# Mutating a minibinder against an EFTu/EF1A C-terminal domain-containing protein

The target is a translation elongation factor EFTu/EF1A C-terminal domain-containing protein from Bacteroidota.

Target sequence: MNSDFLIVKAKFTLYPTDEGGRKTPIVSGYRPDHVFEYKENSDDLIMAYVGDVNFEGQESLSPGESVMATIRFLRHGDIERFMQIGRVWWIHEARNRIGEAEIITI

Starting binder: FSDEQLENSIRVKVKVDIDVNPHDGKAAEKVLKKGLKKKGVDFDDVEDYMIVVILYDYENKKITLTAQFKLK

Co-folded model of the target and the binder:
Amino acid sequence: MNSDFLIVKAKFTLYPTDEGGRKTPIVSGYRPDHVFEYKENSDDLIMAYVGDVNFEGQESLSPGESVMATIRFLRHGDIERFMQIGRVWWIHEARNRIGEAEIITI
Amino acid sequence: FSDEQLENSIRVKVKVDIDVNPHDGKAAEKVLKKGLKKKGVDFDDVEDYMIVVILYDYENKKITLTAQFKLK
Repeated sequence: MNSDFLIVKAKFTLYPTDEGGRKTPIVSGYRPDHVFEYKENSDDLIMAYVGDVNFEGQESLSPGESVMATIRFLRHGDIERFMQIGRVWWIHEARNRIGEAEIITI
Repeated sequence: FSDEQLENSIRVKVKVDIDVNPHDGKAAEKVLKKGLKKKGVDFDDVEDYMIVVILYDYENKKITLTAQFKLK
């Protein structure tokens, strides 16, 4: 039976503040925009999937840090096509790219 | 939301100006409330919601918000 939720384990990274990242930490339950692809030859967004990030072994994550996290999406369209071990994607707050993530397990 | 909570929920798409910030809670709620009204759903019947997907259309300067609304 397919759940309405797609759940993956990923290494989740926030960029340092001085490299364009957030100024403040985040906590588990944070729901950023997840961007898997951009328009060809552009930084323009196509589709952002919103999914909550829940950290393993810690309550907060500061700019410049990485953590193992469980990330949960409500299924929409063909989101599963991006879900391969080792896949890297980008974390946004609107148009601001503030981090990245990498699939560890599916 | 849990899988059980999703059974008492609806998914709505709302097309708005690309300048609307979906992470500004007041701005997002305003446009989502308007979208629910167009579908005949009273926002007072909503317990909670979450945005699922944001679709960008730079040519028309629009975004489409897909949101899931948990009903009371």

All structures here are computed, and every binding outcome is a prediction drawn from them rather than a measurement.

## M50I+V52R+V53S+L55P

The M50I+V52R+V53S+L55P variant is predicted to lose affinity relative to its parent, the starting binder. All four mutations lie in the binder's second strand, which pairs with a target strand. Arg52 and Ser53 form hydrogen bonds with target His76, but Ile50 loses methionine's contact with target Arg31, and Ser53 leaves target Met47 and Tyr49. The hydrogen bonds from binder Ile51 to target Arg31 and from binder Arg11 to target Arg75 also disappear. Pro55 still touches target Met47, though proline may strain the strand. The parent stays.

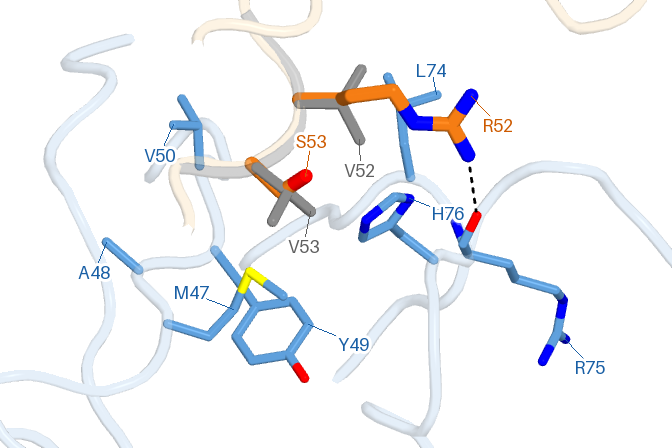
V52R and V53S near target Met47, Tyr49, Leu74 and His76, with old side chains in gray, new ones in orange and target residues in blue. Dashes in these pictures mark polar contacts in a single prediction; some don't hold up in repeat predictions, and the text doesn't count them.

## H23R+D48E+V53S+I63A

The H23R+D48E+V53S+I63A variant's affinity is estimated to be close to the parent's. In a binder loop, Arg23 trades histidine's hydrogen bond to target Asp33 for contact with target Glu93. Ser53 again bonds to target His76, this time keeping Met47, so serine can be accommodated here. Positions 48 and 63 have no lasting contact with the target. The parent is kept.

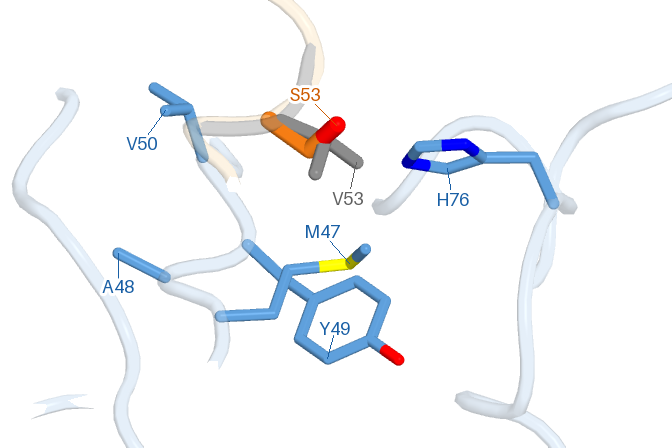
V53S beside target Met47, Tyr49 and His76.

## N21D+H23R+E29R+D48E

With N21D+H23R+E29R+D48E, the binder appears to bind just as tightly in the model. Arg23 now forms a salt bridge with target Asp33 and bonds to the backbone of target Arg31, while the other new side chains stay off the interface. In the first helix, binder Asp3 pairs with target Arg72, but binder Leu6 slips off target Phe5 and Leu74. Gains and losses may cancel, and the parent remains.

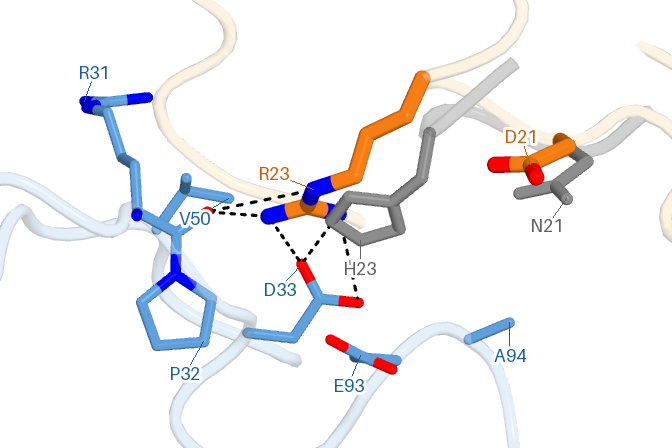
H23R and N21D near target Arg31, Asp33 and Ala94.

## R11Y+H23K+M50L+I51G

The R11Y+H23K+M50L+I51G variant is expected to lose affinity, and it docks differently. Tyr11, in the first strand, lacks arginine's hydrogen bond to the target Arg75 backbone, and Lys23 abandons target Asp33. Leu50 moves from target Arg31 and Leu74 to Phe5. Gly51 loses the backbone bond to target Arg31, perhaps because flexible glycine supports a strand poorly. These mutations are dropped.

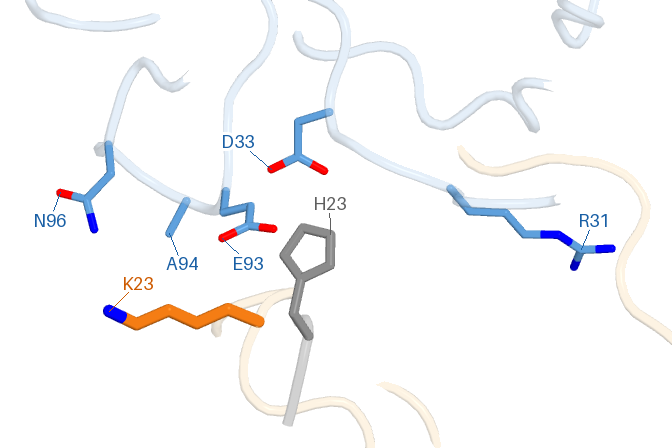
H23K near target Asp33, Glu93 and Ala94.

## M50E+V53A

The M50E+V53A variant's affinity is estimated to be higher than the parent's. Glu50 keeps methionine's contacts with target Arg31 and Leu74 and adds salt bridges to target Arg31 and Arg72, despite the like charge of target Asp52 nearby. Ala53 reaches target Met47, Tyr49 and His76 just as valine did, and binder Val52 now touches His76 too. Charge pairing and a closer fit are both plausible causes. This variant becomes the parent.

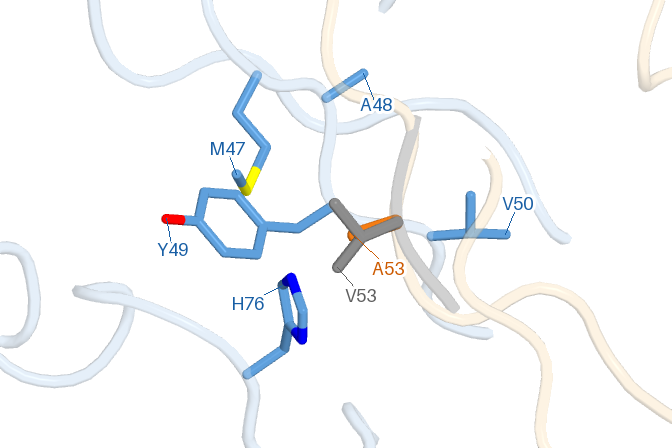
V53A among target Met47, Tyr49 and His76.

## H23L+I51T+V52E+L55A

With H23L+I51T+V52E+L55A, the modelled binder appears to bind far less tightly, and it settles in a different position. Glu52 forms a salt bridge with target Arg31 but gives up valine's backbone pairing with target Val50 and its contacts with Leu74 and His76. Leu23 loses target Asp33, Thr51 loses target Arg31, and Ala55 moves from target Met47 to His76. A new charge pair seems a poor exchange for the strand pairing. The parent stays.

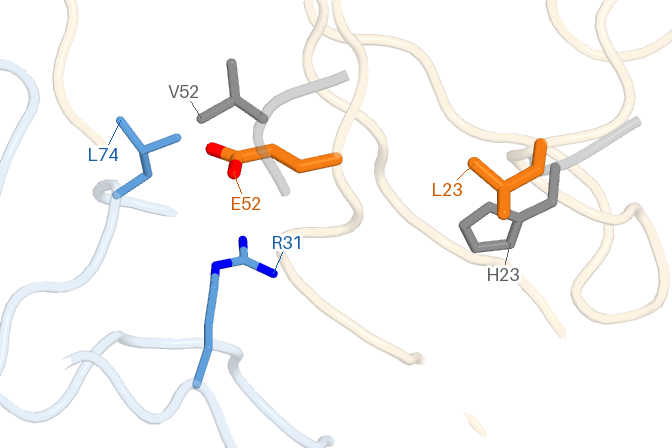
V52E and H23L with target Arg31 and Leu74, the parent superimposed on the variant's pose.

## D3E+A53V

The D3E+A53V variant is predicted to lose affinity. Glu3, in the first helix, swaps contact with target Phe5 for a hydrogen bond to target Ser3. Val53 touches the same target residues as alanine, but binder Val52 loses target His76. This suggests that the smaller residue lets the strand sit closer, although neither mutation is tested alone. Both are discarded.

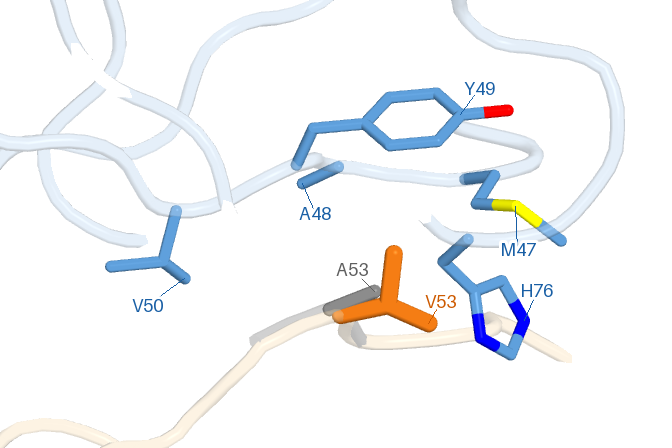
A53V beside target Met47, Tyr49 and His76.

## F1D+H23L+A53I+Q68F

The F1D+H23L+A53I+Q68F variant's affinity is estimated to be far lower than the parent's. Asp1 loses the N-terminal backbone bond to target Arg72, and nonpolar Leu23 cannot bond to target Asp33. Ile53 finds no new partners, and Phe68, in the third strand, touches target Leu74 as glutamine did. Binder Arg11 and Thr66 lose target Arg75 and His76, respectively, so added bulk may hold the sheet away from that loop. The parent is unchanged.

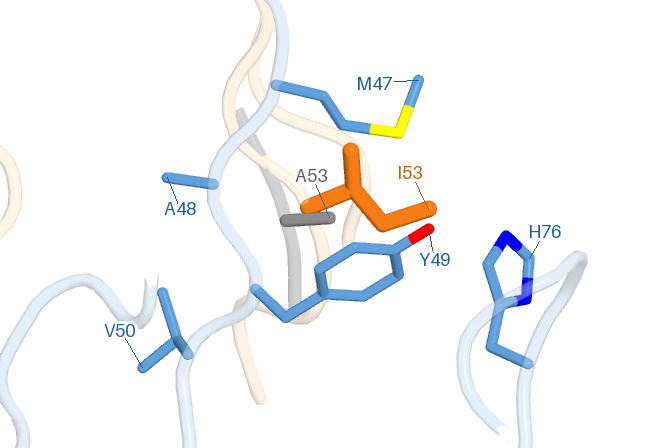
A53I against target Met47, Tyr49 and His76.

## F1E+K13V+A53V+Y56F

With F1E+K13V+A53V+Y56F, the binder appears to bind about as tightly in the prediction. Glu1 loses the bond to target Arg72, and Val13 gives up a marginal contact with target His76. Phe56 keeps the backbone pairing with target Ile46 and extends its contacts from Leu45 to Met47 and Ala48, so the tyrosine hydroxyl seems dispensable. Val53 keeps alanine's partners, and any cost it carries is small or offset. The parent stays.

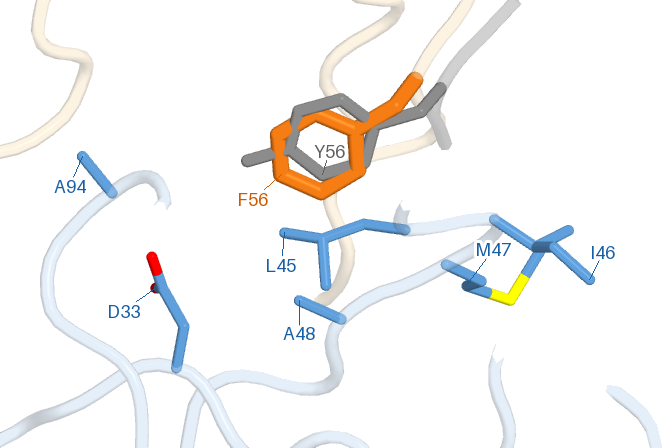
Y56F near target Leu45, Ile46, Met47 and Ala48.

## D3E+I54L+L55F+Y58W

The D3E+I54L+L55F+Y58W variant is expected to keep roughly the parent's affinity. Glu3 bonds to target Ser3. Leu54 preserves the backbone pairing with target Ala48 but leaves Val50, while Phe55 adds target Ile46 to its contact with Met47. In the following loop, Trp58 still rests against target Asp44 and Arg95, exchanging a hydrogen bond to Arg95 for one to the Leu45 backbone. This stretch seems to tolerate larger rings, but nothing is carried forward.

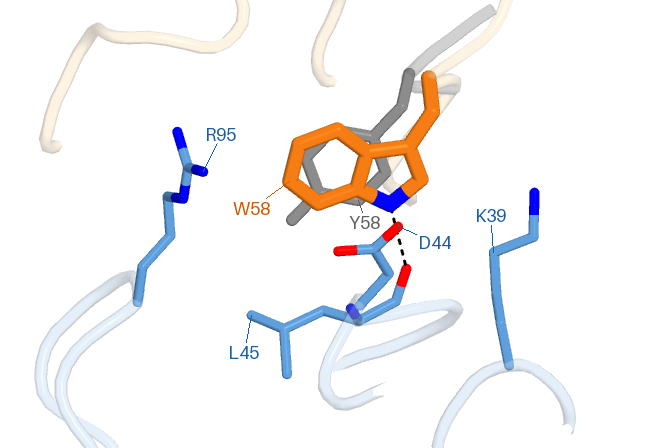
Y58W among target Asp44, Leu45 and Arg95.

## F1M+S2N+G25E+Y49W

The F1M+S2N+G25E+Y49W variant's affinity is estimated to be higher than the parent's. The new side chains offer little explanation: Met1 loses the bond to target Arg72, Asn2 only grazes target Ser3, and Glu25 and Trp49 make no stable contact. Elsewhere, binder Leu6 gains a backbone bond to target Asp4, and binder Glu50 is no longer close to target Asp52. The effect may be indirect, perhaps through replacing glycine in the second helix. This variant is the new parent.

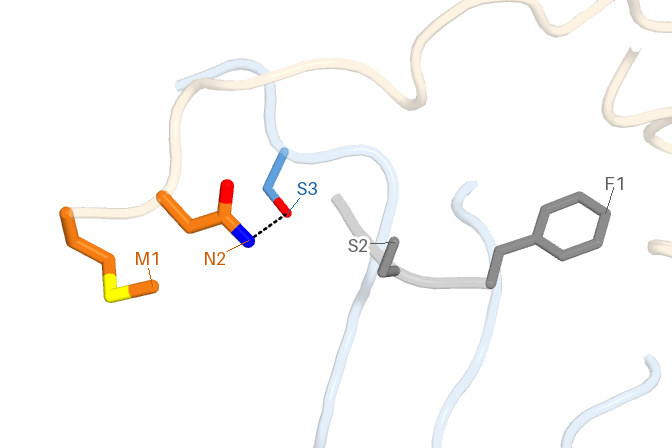
F1M and S2N near target Ser3, with the parent superimposed on the variant's pose.

## N2D+D3E+Q5E+I51A

With N2D+D3E+Q5E+I51A, the binder appears to bind equally well in the model. Asp2 stays peripheral, Glu3 touches target Asn2 and Phe5, and Glu5 loses glutamine's bond to the target Asn2 backbone. Ala51 keeps both the backbone bond to target Arg31 and the contact with target Val50, suggesting that this position needs little bulk. The parent is retained.

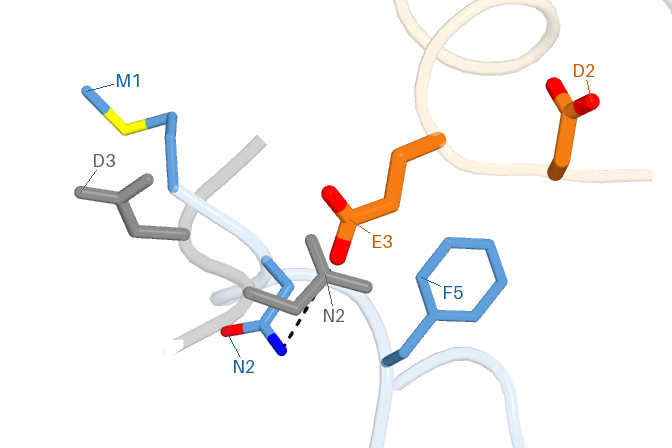
D3E and N2D beside target Met1, Asn2 and Phe5.

## E4M+L55I

The E4M+L55I variant is predicted to lose affinity. Met4, in the first helix, drops glutamate's faint contacts with the target's N-terminus, and Ile55 touches target Met47 as leucine did. The clearer changes lie elsewhere: binder Leu6 loses its bond to target Asp4 and its contact with Phe5, and binder Glu50 again approaches target Asp52. The contacts do not reveal which mutation is responsible, and neither is kept.

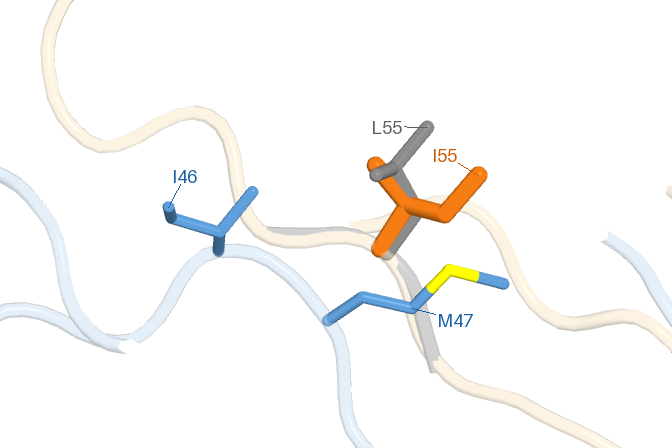
L55I next to target Ile46 and Met47.

## N2D+I51L+L55A+Y58W

The N2D+I51L+L55A+Y58W variant's affinity is estimated to be similar to the parent's. Asp2 is off the interface, Leu51 preserves isoleucine's contacts, and Trp58 again bonds to the target Leu45 backbone. Even small Ala55 reaches target Met47, which suggests that L55A alone does not explain the earlier drop with H23L+I51T+V52E+L55A. The parent stays.

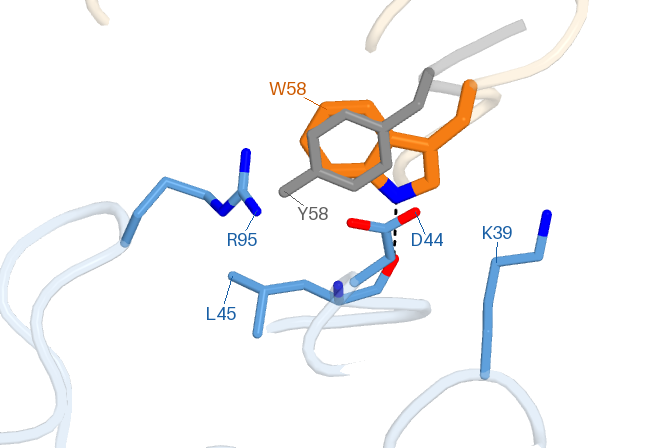
Y58W with target Lys39, Asp44, Leu45 and Arg95.

## D19N+D48F+I51L+I63M

With D19N+D48F+I51L+I63M, the modelled binder appears to bind more tightly. Asn19, Phe48 and Met63 make no persistent contact with the target, and Leu51 meets target Arg31 and Val50 as before. Binder Met1 gains a backbone bond to target Arg72, while binder Glu50 and Ala53 lose target Leu74 and Tyr49, respectively. The contacts leave the gain largely unexplained, though removing two aspartates could alter the binder's fold or overall charge usefully. This variant becomes the parent.

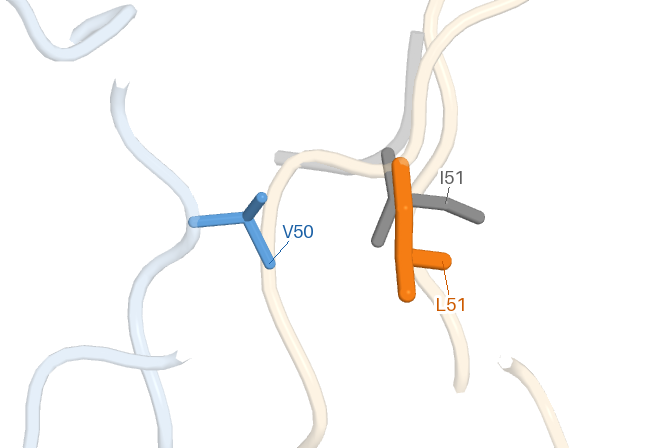
I51L beside target Val50.

## D3E+E50P+M63I+T66V

The D3E+E50P+M63I+T66V variant is expected to lose much of the parent's affinity. Pro50 still touches target Arg31 but cannot form the salt bridge, and its ring may distort the strand. Glu3 leaves target Phe5, binder Leu6 loses target Phe5 and Leu74, and binder Met1 loses target Arg72. In the third strand, Ile63 stays off the interface and Val66 keeps threonine's contact with target His76. E50P is a likely contributor, though it is not isolated. The parent stands.

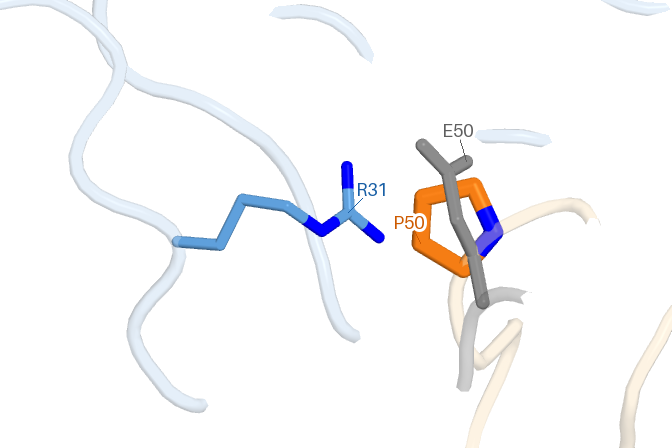
E50P next to target Arg31.

## The resulting design

The best design carries M50E+V53A, F1M+S2N+G25E+Y49W and D19N+D48F+I51L+I63M. It is predicted to bind far more tightly than the starting binder, with a confidently modelled interface.

Final binder: MNDEQLENSIRVKVKVDINVNPHDEKAAEKVLKKGLKKKGVDFDDVEFWELVAILYDYENKKMTLTAQFKLK

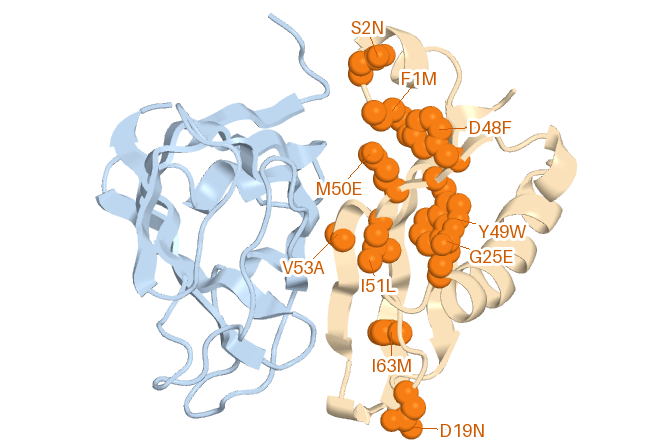
The final complex, with the target in pale blue, the binder in pale orange and the side chains that differ from the start as orange spheres.

## What this target wants from a binder

The predictions favor a binder strand whose backbone at Val52, Ile54 and Tyr56 pairs with target Val50, Ala48 and Ile46. Along it, they favor glutamate at 50 facing target Arg31, a nonpolar side chain at 51, valine at 52 against target Leu74 and His76, and a small residue at 53, preferably alanine. Position 55 accepts alanine, leucine or phenylalanine against target Met47, and aromatic rings suit 56 and 58, near target Leu45 and Arg95.

Around that strand, the models favor binder Leu6 against target Phe5 and Leu74, binder Arg11 bonding to the target Arg75 backbone, and histidine or arginine at 23 near target Asp33. Substitutions away from the interface also deserve a try, since they accompany two of the predicted gains.

The predictions disfavor proline or glycine in the pairing strand, charged residues at 52, isoleucine at 53 and leucine at 23, although each was tested only alongside other mutations. New polar contacts do not seem to compensate for disturbing the strand pairing.